# Fitting a nanobody to a transcriptional regulator from Bacilli

How does a binder grip a surface where greasy side chains lie among charged ones? On this transcriptional regulator from Bacilli, the site combines lysine-rich helices, strands bearing valines and an arginine, and a proline-rich loop. A partner has to cover the nonpolar parts without stranding the polar groups away from water.

Target sequence: MVKICNYGFDESFIDEHRDIHGIAYTQNVLSGRYKNIILWYLKEGDKRFNEIKKLLVSISQGSLTKQLKELEHDKVISRTVYPEVPPKVVYGLTDKGRDLIPVIDMMEAFGEKYSEDSINRK

Starting nanobody (VHH): QVQLVETGGGLVQPGGSLRLSCTASGFTVGDSWMHWVRQAPGKGLEWLSSIADEVDMTVYADSVKGRFTISRDNAKNTLYLQMNSLQPDDTAVYFCARQDFSNSDEEKFYWGQGTQVTVSS

Modelled complex:
Amino acid sequence: MVKICNYGFDESFIDEHRDIHGIAYTQNVLSGRYKNIILWYLKEGDKRFNEIKKLLVSISQGSLTKQLKELEHDKVISRTVYPEVPPKVVYGLTDKGRDLIPVIDMMEAFGEKYSEDSINRK
Amino acid sequence: QVQLVETGGGLVQPGGSLRLSCTASGFTVGDSWMHWVRQAPGKGLEWLSSIADEVDMTVYADSVKGRFTISRDNAKNTLYLQMNSLQPDDTAVYFCARQDFSNSDEEKFYWGQGTQVTVSS
Repeated sequence: MVKICNYGFDESFIDEHRDIHGIAYTQNVLSGRYKNIILWYLKEGDKRFNEIKKLLVSISQGSLTKQLKELEHDKVISRTVYPEVPPKVVYGLTDKGRDLIPVIDMMEAFGEKYSEDSINRK
Repeated sequence: QVQLVETGGGLVQPGGSLRLSCTASGFTVGDSWMHWVRQAPGKGLEWLSSIADEVDMTVYADSVKGRFTISRDNAKNTLYLQMNSLQPDDTAVYFCARQDFSNSDEEKFYWGQGTQVTVSS
């Protein structure tokens, strides 16, 4: 009986193609409609929850919270709470998250090369 | 109309425990960031704890971490603060609050009336 691993492949496929493990792991880390954009925005520095939500106009508050929690669980971002009233909750890249930035840069470069949308260049 | 009503305050001995409740109307606690804040006599407001919307992500001020637990019951539309190992400097009026991230650059913050907690021997 074939078992399906956490990445959606059967285990015998993974045993024969161990080189897929790295991309499958990274795909799982970045699995979320807005996660790549969140990481891209955090290149500029630490951001408050509301700053990220404003960038992602169509994201619901619950969806943003969930994706930030998942990124934090995968240790690619960190959350810092400043004890003000109201509290200031700030997200930033960890060292592991910074190692993903070359990947994000490559995604951006691909989009610039093949996109017809010149609005992002004005 | 948004309303928040805190209950469960009172007099307690040092080392004791107390559970505060905050019953909400006019909105769903599960769809908002909710907070507990206190004000000791003659002092400013001190944030204690928050719970994020649907995913129950919780955060605590260092002064209460490990002693206080924030939670909610969406079926009862109620926010809770379990306070353990209370000390005299926990004496304060305790407020629950709702944080609204709607279309403004400034967050809107809705307050309850507060409930008094007094810790003394």

All structures and effects on binding described here come from computation, and none from experiment. Residues are numbered sequentially along each chain, without an antibody numbering scheme. Every candidate is made by mutating the best nanobody so far, the incumbent, and is compared with it.

## CDR2, where the target's helices meet its strands

What does M57W, which puts a broad indole ring in place of a flexible methionine in CDR2, do? The modelled interface improves, and this candidate becomes the incumbent. The binder's Met57 rests only against the target's Arg79, whereas Trp57 also reaches Thr65, Leu68, Lys69, Glu72 and Tyr91, and hydrogen-bonds to Glu72. Next door, the binder's Thr58 gains a backbone hydrogen bond to Arg79. A large, flat ring plausibly suits the long arginine and lysine side chains here.

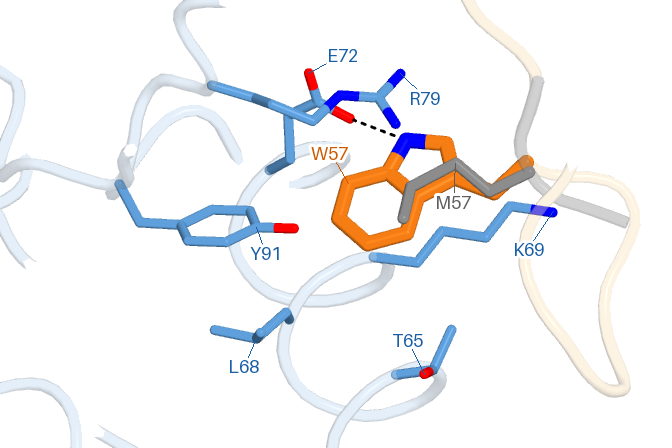
M57W, with the old side chain in gray, the new one in orange, and target residues including Lys69, Glu72 and Arg79 in blue. Dashes in these pictures mark polar contacts in a single prediction; the text counts only contacts that most of the models share.

How does W57Y+F101I fare, with a smaller ring in CDR2 and a branched aliphatic residue in CDR3? The modelled interface deteriorates sharply. In the incumbent, Trp57 spans helix and strand, and Phe101 lies against the target's Phe49, Asn50 and Gln61. The candidate cannot be placed reliably on the target, so there are no new contacts to read, and neither mutation can be blamed alone.

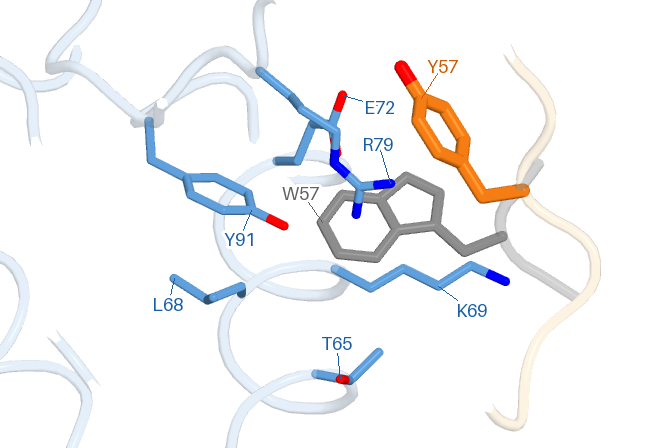
W57Y among target residues including Thr65, Lys69, Arg79 and Tyr91.

What comes of S50T, which adds a methyl group at the start of CDR2? The modelled interface is essentially unchanged, and the incumbent stays. Serine and threonine both merely graze the target's Pro87. A new backbone hydrogen bond from the binder's Ser104 to the target's Asn50 brings no evident benefit.

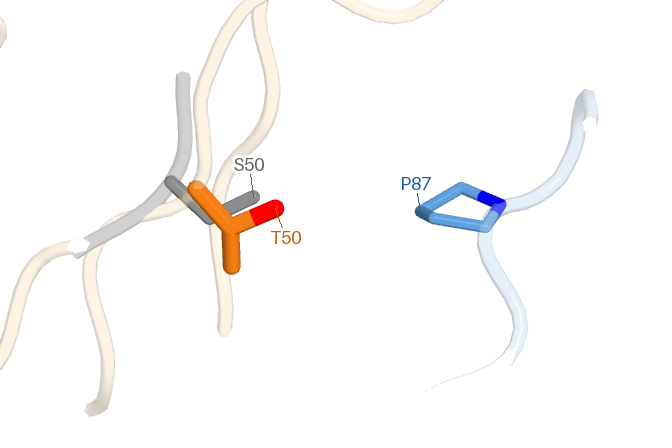
S50T beside the target's Pro87.

And if that threonine comes with a shorter side chain further along CDR2, as S50T+V55A? Now the modelled interface improves, and both mutations are carried forward. Thr50 still only brushes Pro87. The binder's Val55 lies against the target's Lys66 and Lys69, while Ala55 sits against Thr65, with its backbone hydrogen-bonded to Lys69. The binder's Trp33 and the backbone of its Phe101 gain hydrogen bonds to Thr65 and Gln61 respectively, although Trp57 lets go of Leu68 and Glu72. Since S50T alone is neutral, V55A is the likelier cause, perhaps because alanine lets the loop settle more comfortably against the helix.

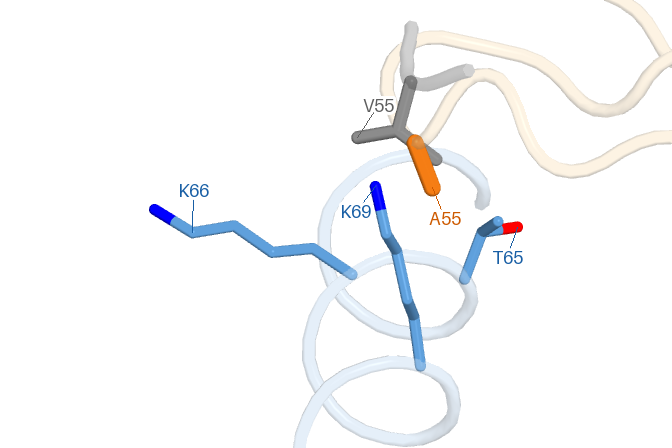
V55A with the target's Thr65, Lys66 and Lys69.

## CDR3 and CDR1 around the target's Gln61

What follows from F101L, which trades an aromatic ring in CDR3 for an aliphatic side chain? The modelled interface deteriorates, so phenylalanine stays. Leu101 still meets the target's Phe49 and Gln61, but lacks the contact with Asn50 and the backbone hydrogen bond to Gln61. The binder's Trp33 also loses its bond to Thr65, and new contacts elsewhere do not compensate. A ring probably covers the surface around Phe49 better than leucine can.

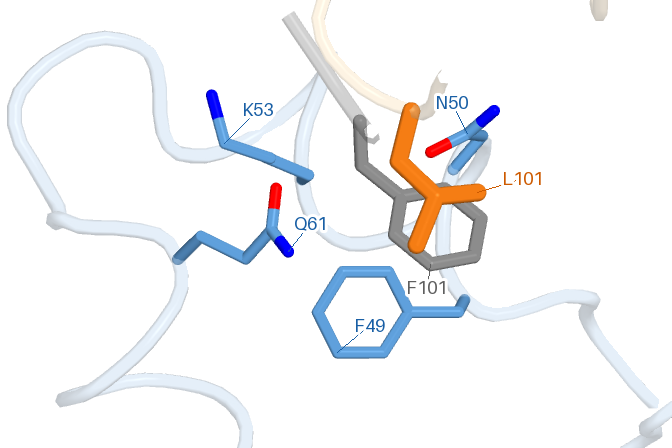
F101L with the target's Phe49, Asn50, Lys53 and Gln61.

What about D31H+T58E, which removes a negative charge from CDR1 and adds one to CDR2? The modelled interface holds about level, and neither mutation is kept. The binder's His31 makes a backbone hydrogen bond to the target's Gln61, which Asp31 only skims. Glu58 has no stable partner, whereas Thr58 lightly touches the target's Arg79. The two effects may be small, or they may cancel.

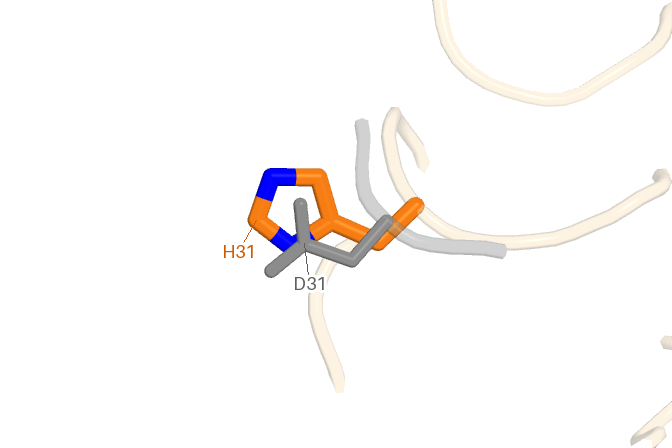
D31H, with no target residue near enough to be drawn.

## The CDR2 turn beside the target's Lys69 and Arg79

How does the site respond to W57R, a long, positively charged side chain in place of the indole? The modelled interface deteriorates badly. Arg57 forms a salt bridge with the target's Glu72 and lies along Lys69 and Arg79, but it brings like charge close to Arg79, where Trp57 offers a neutral face. The hydrogen bonds from the binder's Trp33 and Phe101 disappear too. Repulsion and the loss of the ring seem to outweigh the salt bridge.

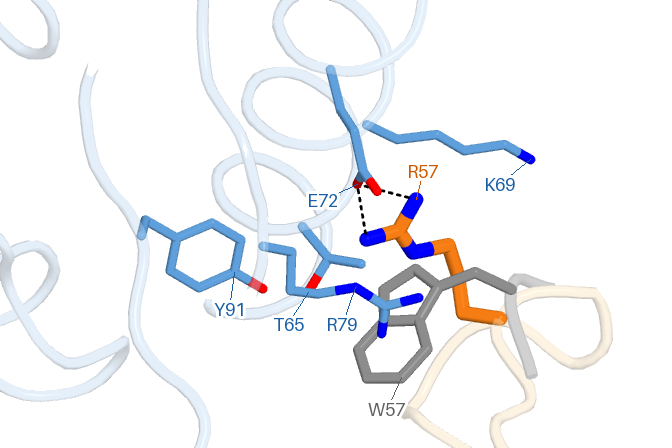
W57R among target residues including Lys69, Glu72 and Arg79.

What happens when D56G strips the side chain from the neighbouring position? The modelled interface improves, giving a new incumbent. The binder's Asp56 has no lasting contact with the target, but Gly56 hydrogen-bonds through its backbone to the target's Lys69. Glycine can adopt backbone angles that other residues find costly, which may let the turn present itself to the lysine. The gain comes even though Trp33 and Phe101 lose their hydrogen bonds to the target's Thr65 and Gln61, suggesting that those bonds are dispensable.

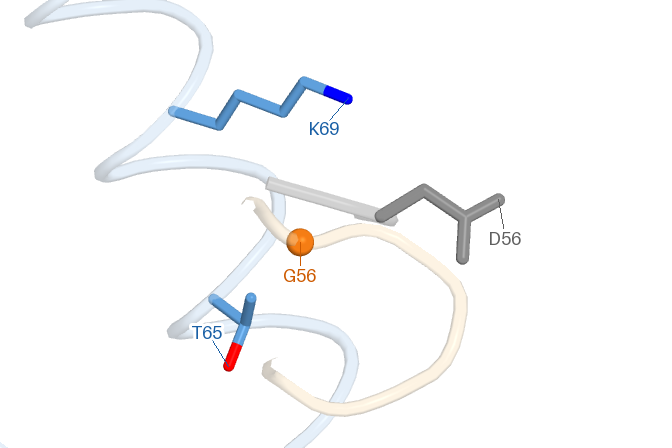
D56G with the target's Thr65 and Lys69.

## CDR1 and CDR2 around the target's Phe49 and Thr65

Where does W33L+S102Y lead, taking a ring out of CDR1 and adding one to CDR3? The modelled interface deteriorates severely. In the incumbent, Trp33 nestles against the target's Phe49 and Val89, while Ser102 has no regular partner. No dependable binding arrangement emerges for the candidate. Lost hydrophobic cover is a reasonable suspect, but the bulky new tyrosine could also interfere.

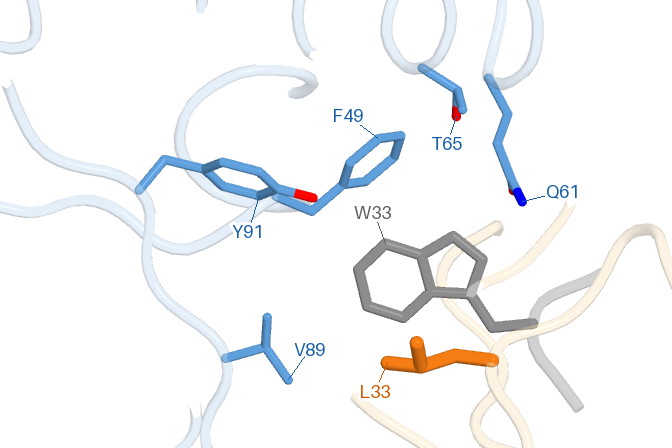
W33L among target residues including Phe49, Val89 and Tyr91.

What is the effect of D53N, which keeps the shape of a CDR2 side chain but removes its charge? The modelled interface stays much the same, and Asp53 is retained. The aspartate touches and hydrogen-bonds to the target's Thr65, and asparagine does likewise with both Thr65 and Gln61. The charge thus appears unnecessary, and an added hydrogen bond need not mean a predicted gain.

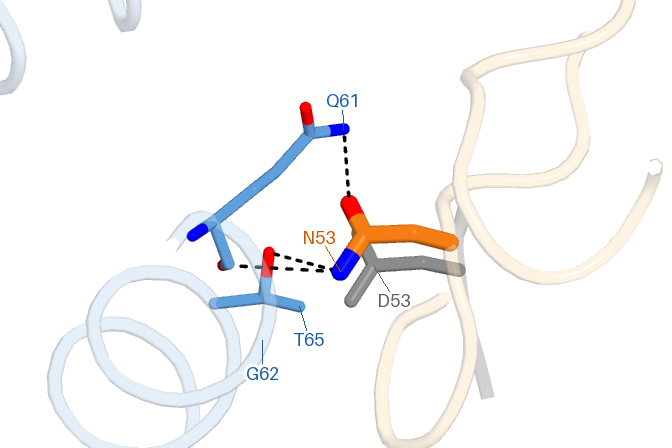
D53N with the target's Gln61, Gly62 and Thr65.

How does W33F+G56K compare, with a smaller aromatic in CDR1 and a lysine in the CDR2 turn? There is a large deterioration in the modelled interface. The nanobody shifts, and its Phe33 meets the target's Arg79 and Val89, leaving Phe49. Lys56 finds no steady partner, and binder positions 55 and 56 both lose their backbone hydrogen bonds to the target's Lys69. The binder's Trp57 slides from the target's Val89 to Val81. Either mutation, or both, could drive this rearrangement.

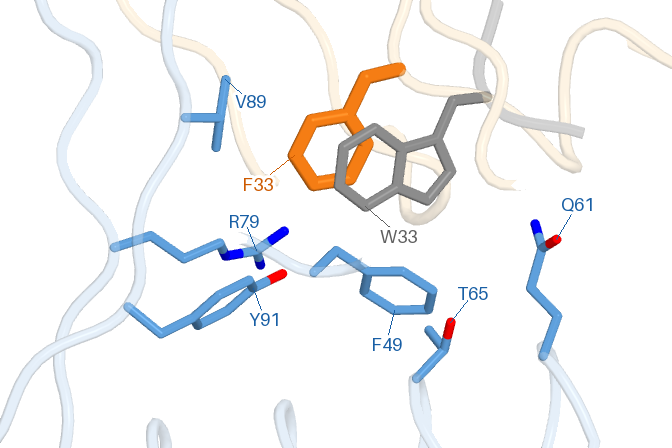
W33F among target residues including Phe49, Arg79 and Val89.

What of S32M+W33Y, which sets methionine and tyrosine side by side in CDR1? The modelled interface deteriorates, and the incumbent stands. Like serine, Met32 hardly reaches the target's Gln61. Tyr33 keeps the contact with the target's Phe49, adds Gln61 and Thr65, and hydrogen-bonds to Thr65, but it gives up Val89. Polar contacts may be a poor exchange for a hydrophobic bridge from Phe49 to Val89, though a cost from Met32 cannot be excluded.

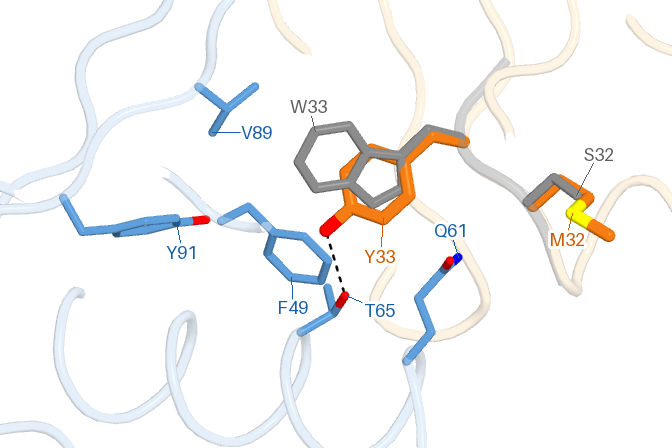
S32M+W33Y with target residues including Phe49, Gln61, Thr65 and Val89.

## Across the CDR loops

What results from D53G+W57P, which brings a flexible glycine and a rigid proline into CDR2? The modelled interface deteriorates steeply. Gly53 loses the aspartate's hold on the target's Thr65. Pro57 still touches the target's Arg79, but not Val89, which Trp57 reaches in the incumbent. Both mutations remove contacts and could reshape the loop, so their shares cannot be separated.

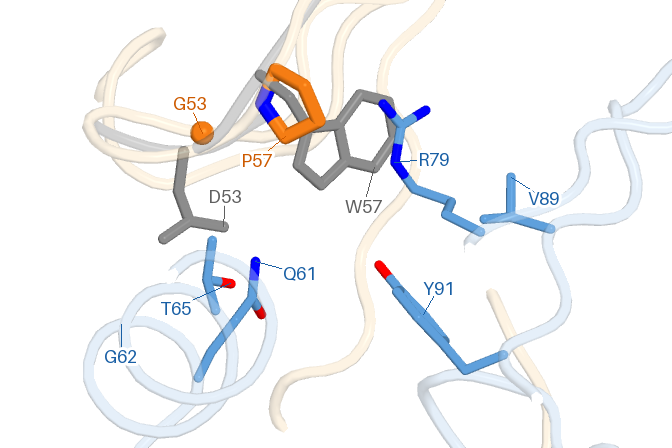
D53G+W57P with target residues including Thr65, Arg79 and Val89.

How does D31S play out, with a small neutral side chain replacing an acid in CDR1? It leaves the modelled interface about where it is, and is not adopted. In this incumbent, Asp31 makes a backbone hydrogen bond to the target's Gln61, whereas Ser31 makes only glancing contact. That bond apparently contributes little.

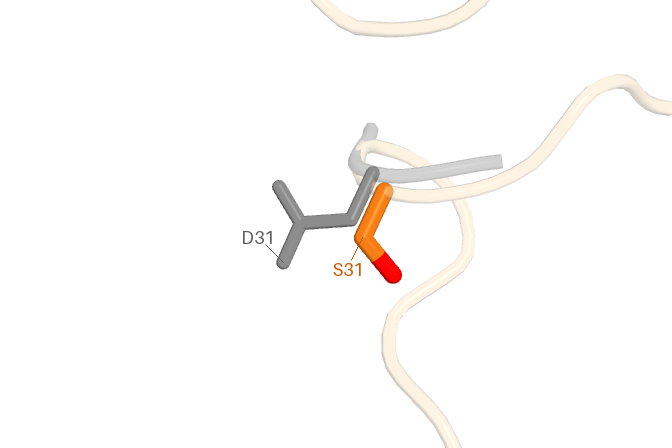
D31S, shown with no target residue in drawing range.

What does W57N do, exchanging the indole for a small, uncharged amide? The modelled interface deteriorates greatly. Asn57 hydrogen-bonds to the target's Arg79 and touches Lys69, but the tryptophan's packing against Arg79 and Val89 is gone. The binder's Asp53 also loses its hydrogen bond to the target's Thr65. Taken with the methionine and arginine variants, this suggests that broad aromatic surface matters more here than a polar link.

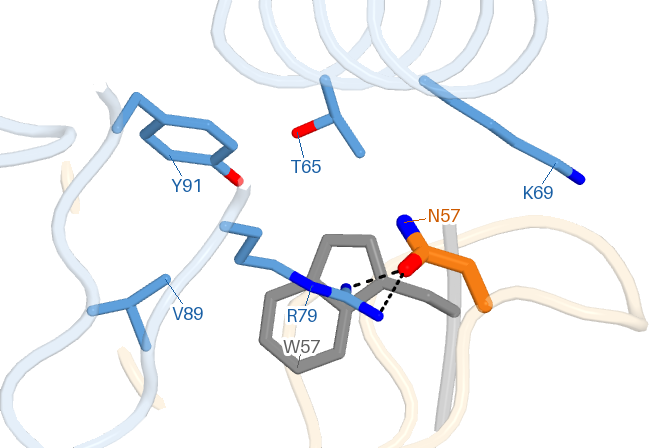
W57N among target residues including Lys69, Arg79 and Val89.

And S102A, which removes a hydroxyl group from CDR3? The modelled interface shows no real change, so the incumbent remains. The binder's Ser102 has no consistent contact, and Ala102 just brushes the target's Asn50, as might be expected of a peripheral position.

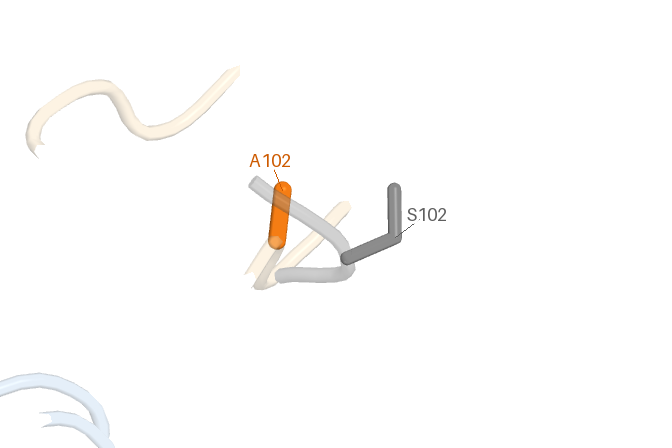
S102A, with no target residue close enough to appear.

## The whole interface

The best design carries S50T+V55A+D56G+M57W, all in CDR2. Its modelled interface is greatly improved over the starting one, although the predicted arrangement is only moderately certain.

Final nanobody: QVQLVETGGGLVQPGGSLRLSCTASGFTVGDSWMHWVRQAPGKGLEWLSTIADEAGWTVYADSVKGRFTISRDNAKNTLYLQMNSLQPDDTAVYFCARQDFSNSDEEKFYWGQGTQVTVSS

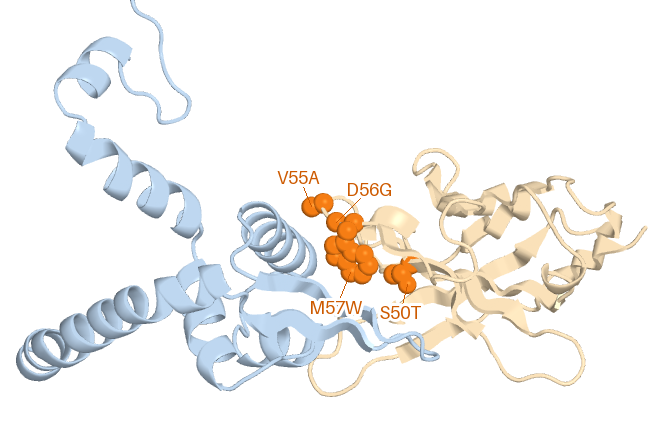
The whole final complex, with the target in pale blue, the binder in pale orange and the side chains that differ from the start as orange spheres.

What, then, does this target want? The predictions favor large aromatic side chains on the binder: Trp57 against the target's Arg79 and Val89, Phe101 against Phe49 and Asn50, and Trp33 across Phe49 and Val89. Single mutations support the first two, while Trp33 is only ever changed alongside another residue. In the CDR2 turn, they favor small residues, Ala55 and Gly56, whose backbones bond to the target's Lys69. Binder position 53 can use aspartate or asparagine to bond to the target's Thr65, and positions 31, 50 and 102 tolerate the modest single changes tried.

Other contacts are present at both start and finish but go untested. The binder's His35, Val37, Leu45, Trp47, Val59, Phe109 and Trp111 cover the target's valines and prolines from Val81 to Pro87, and its Glu107 forms a salt bridge with the target's Arg48.

The predictions argue against shrinking the aromatic anchors, placing positive charge beside the target's Arg79, putting larger side chains in the CDR2 turn, or giving up broad packing for an isolated hydrogen bond or salt bridge.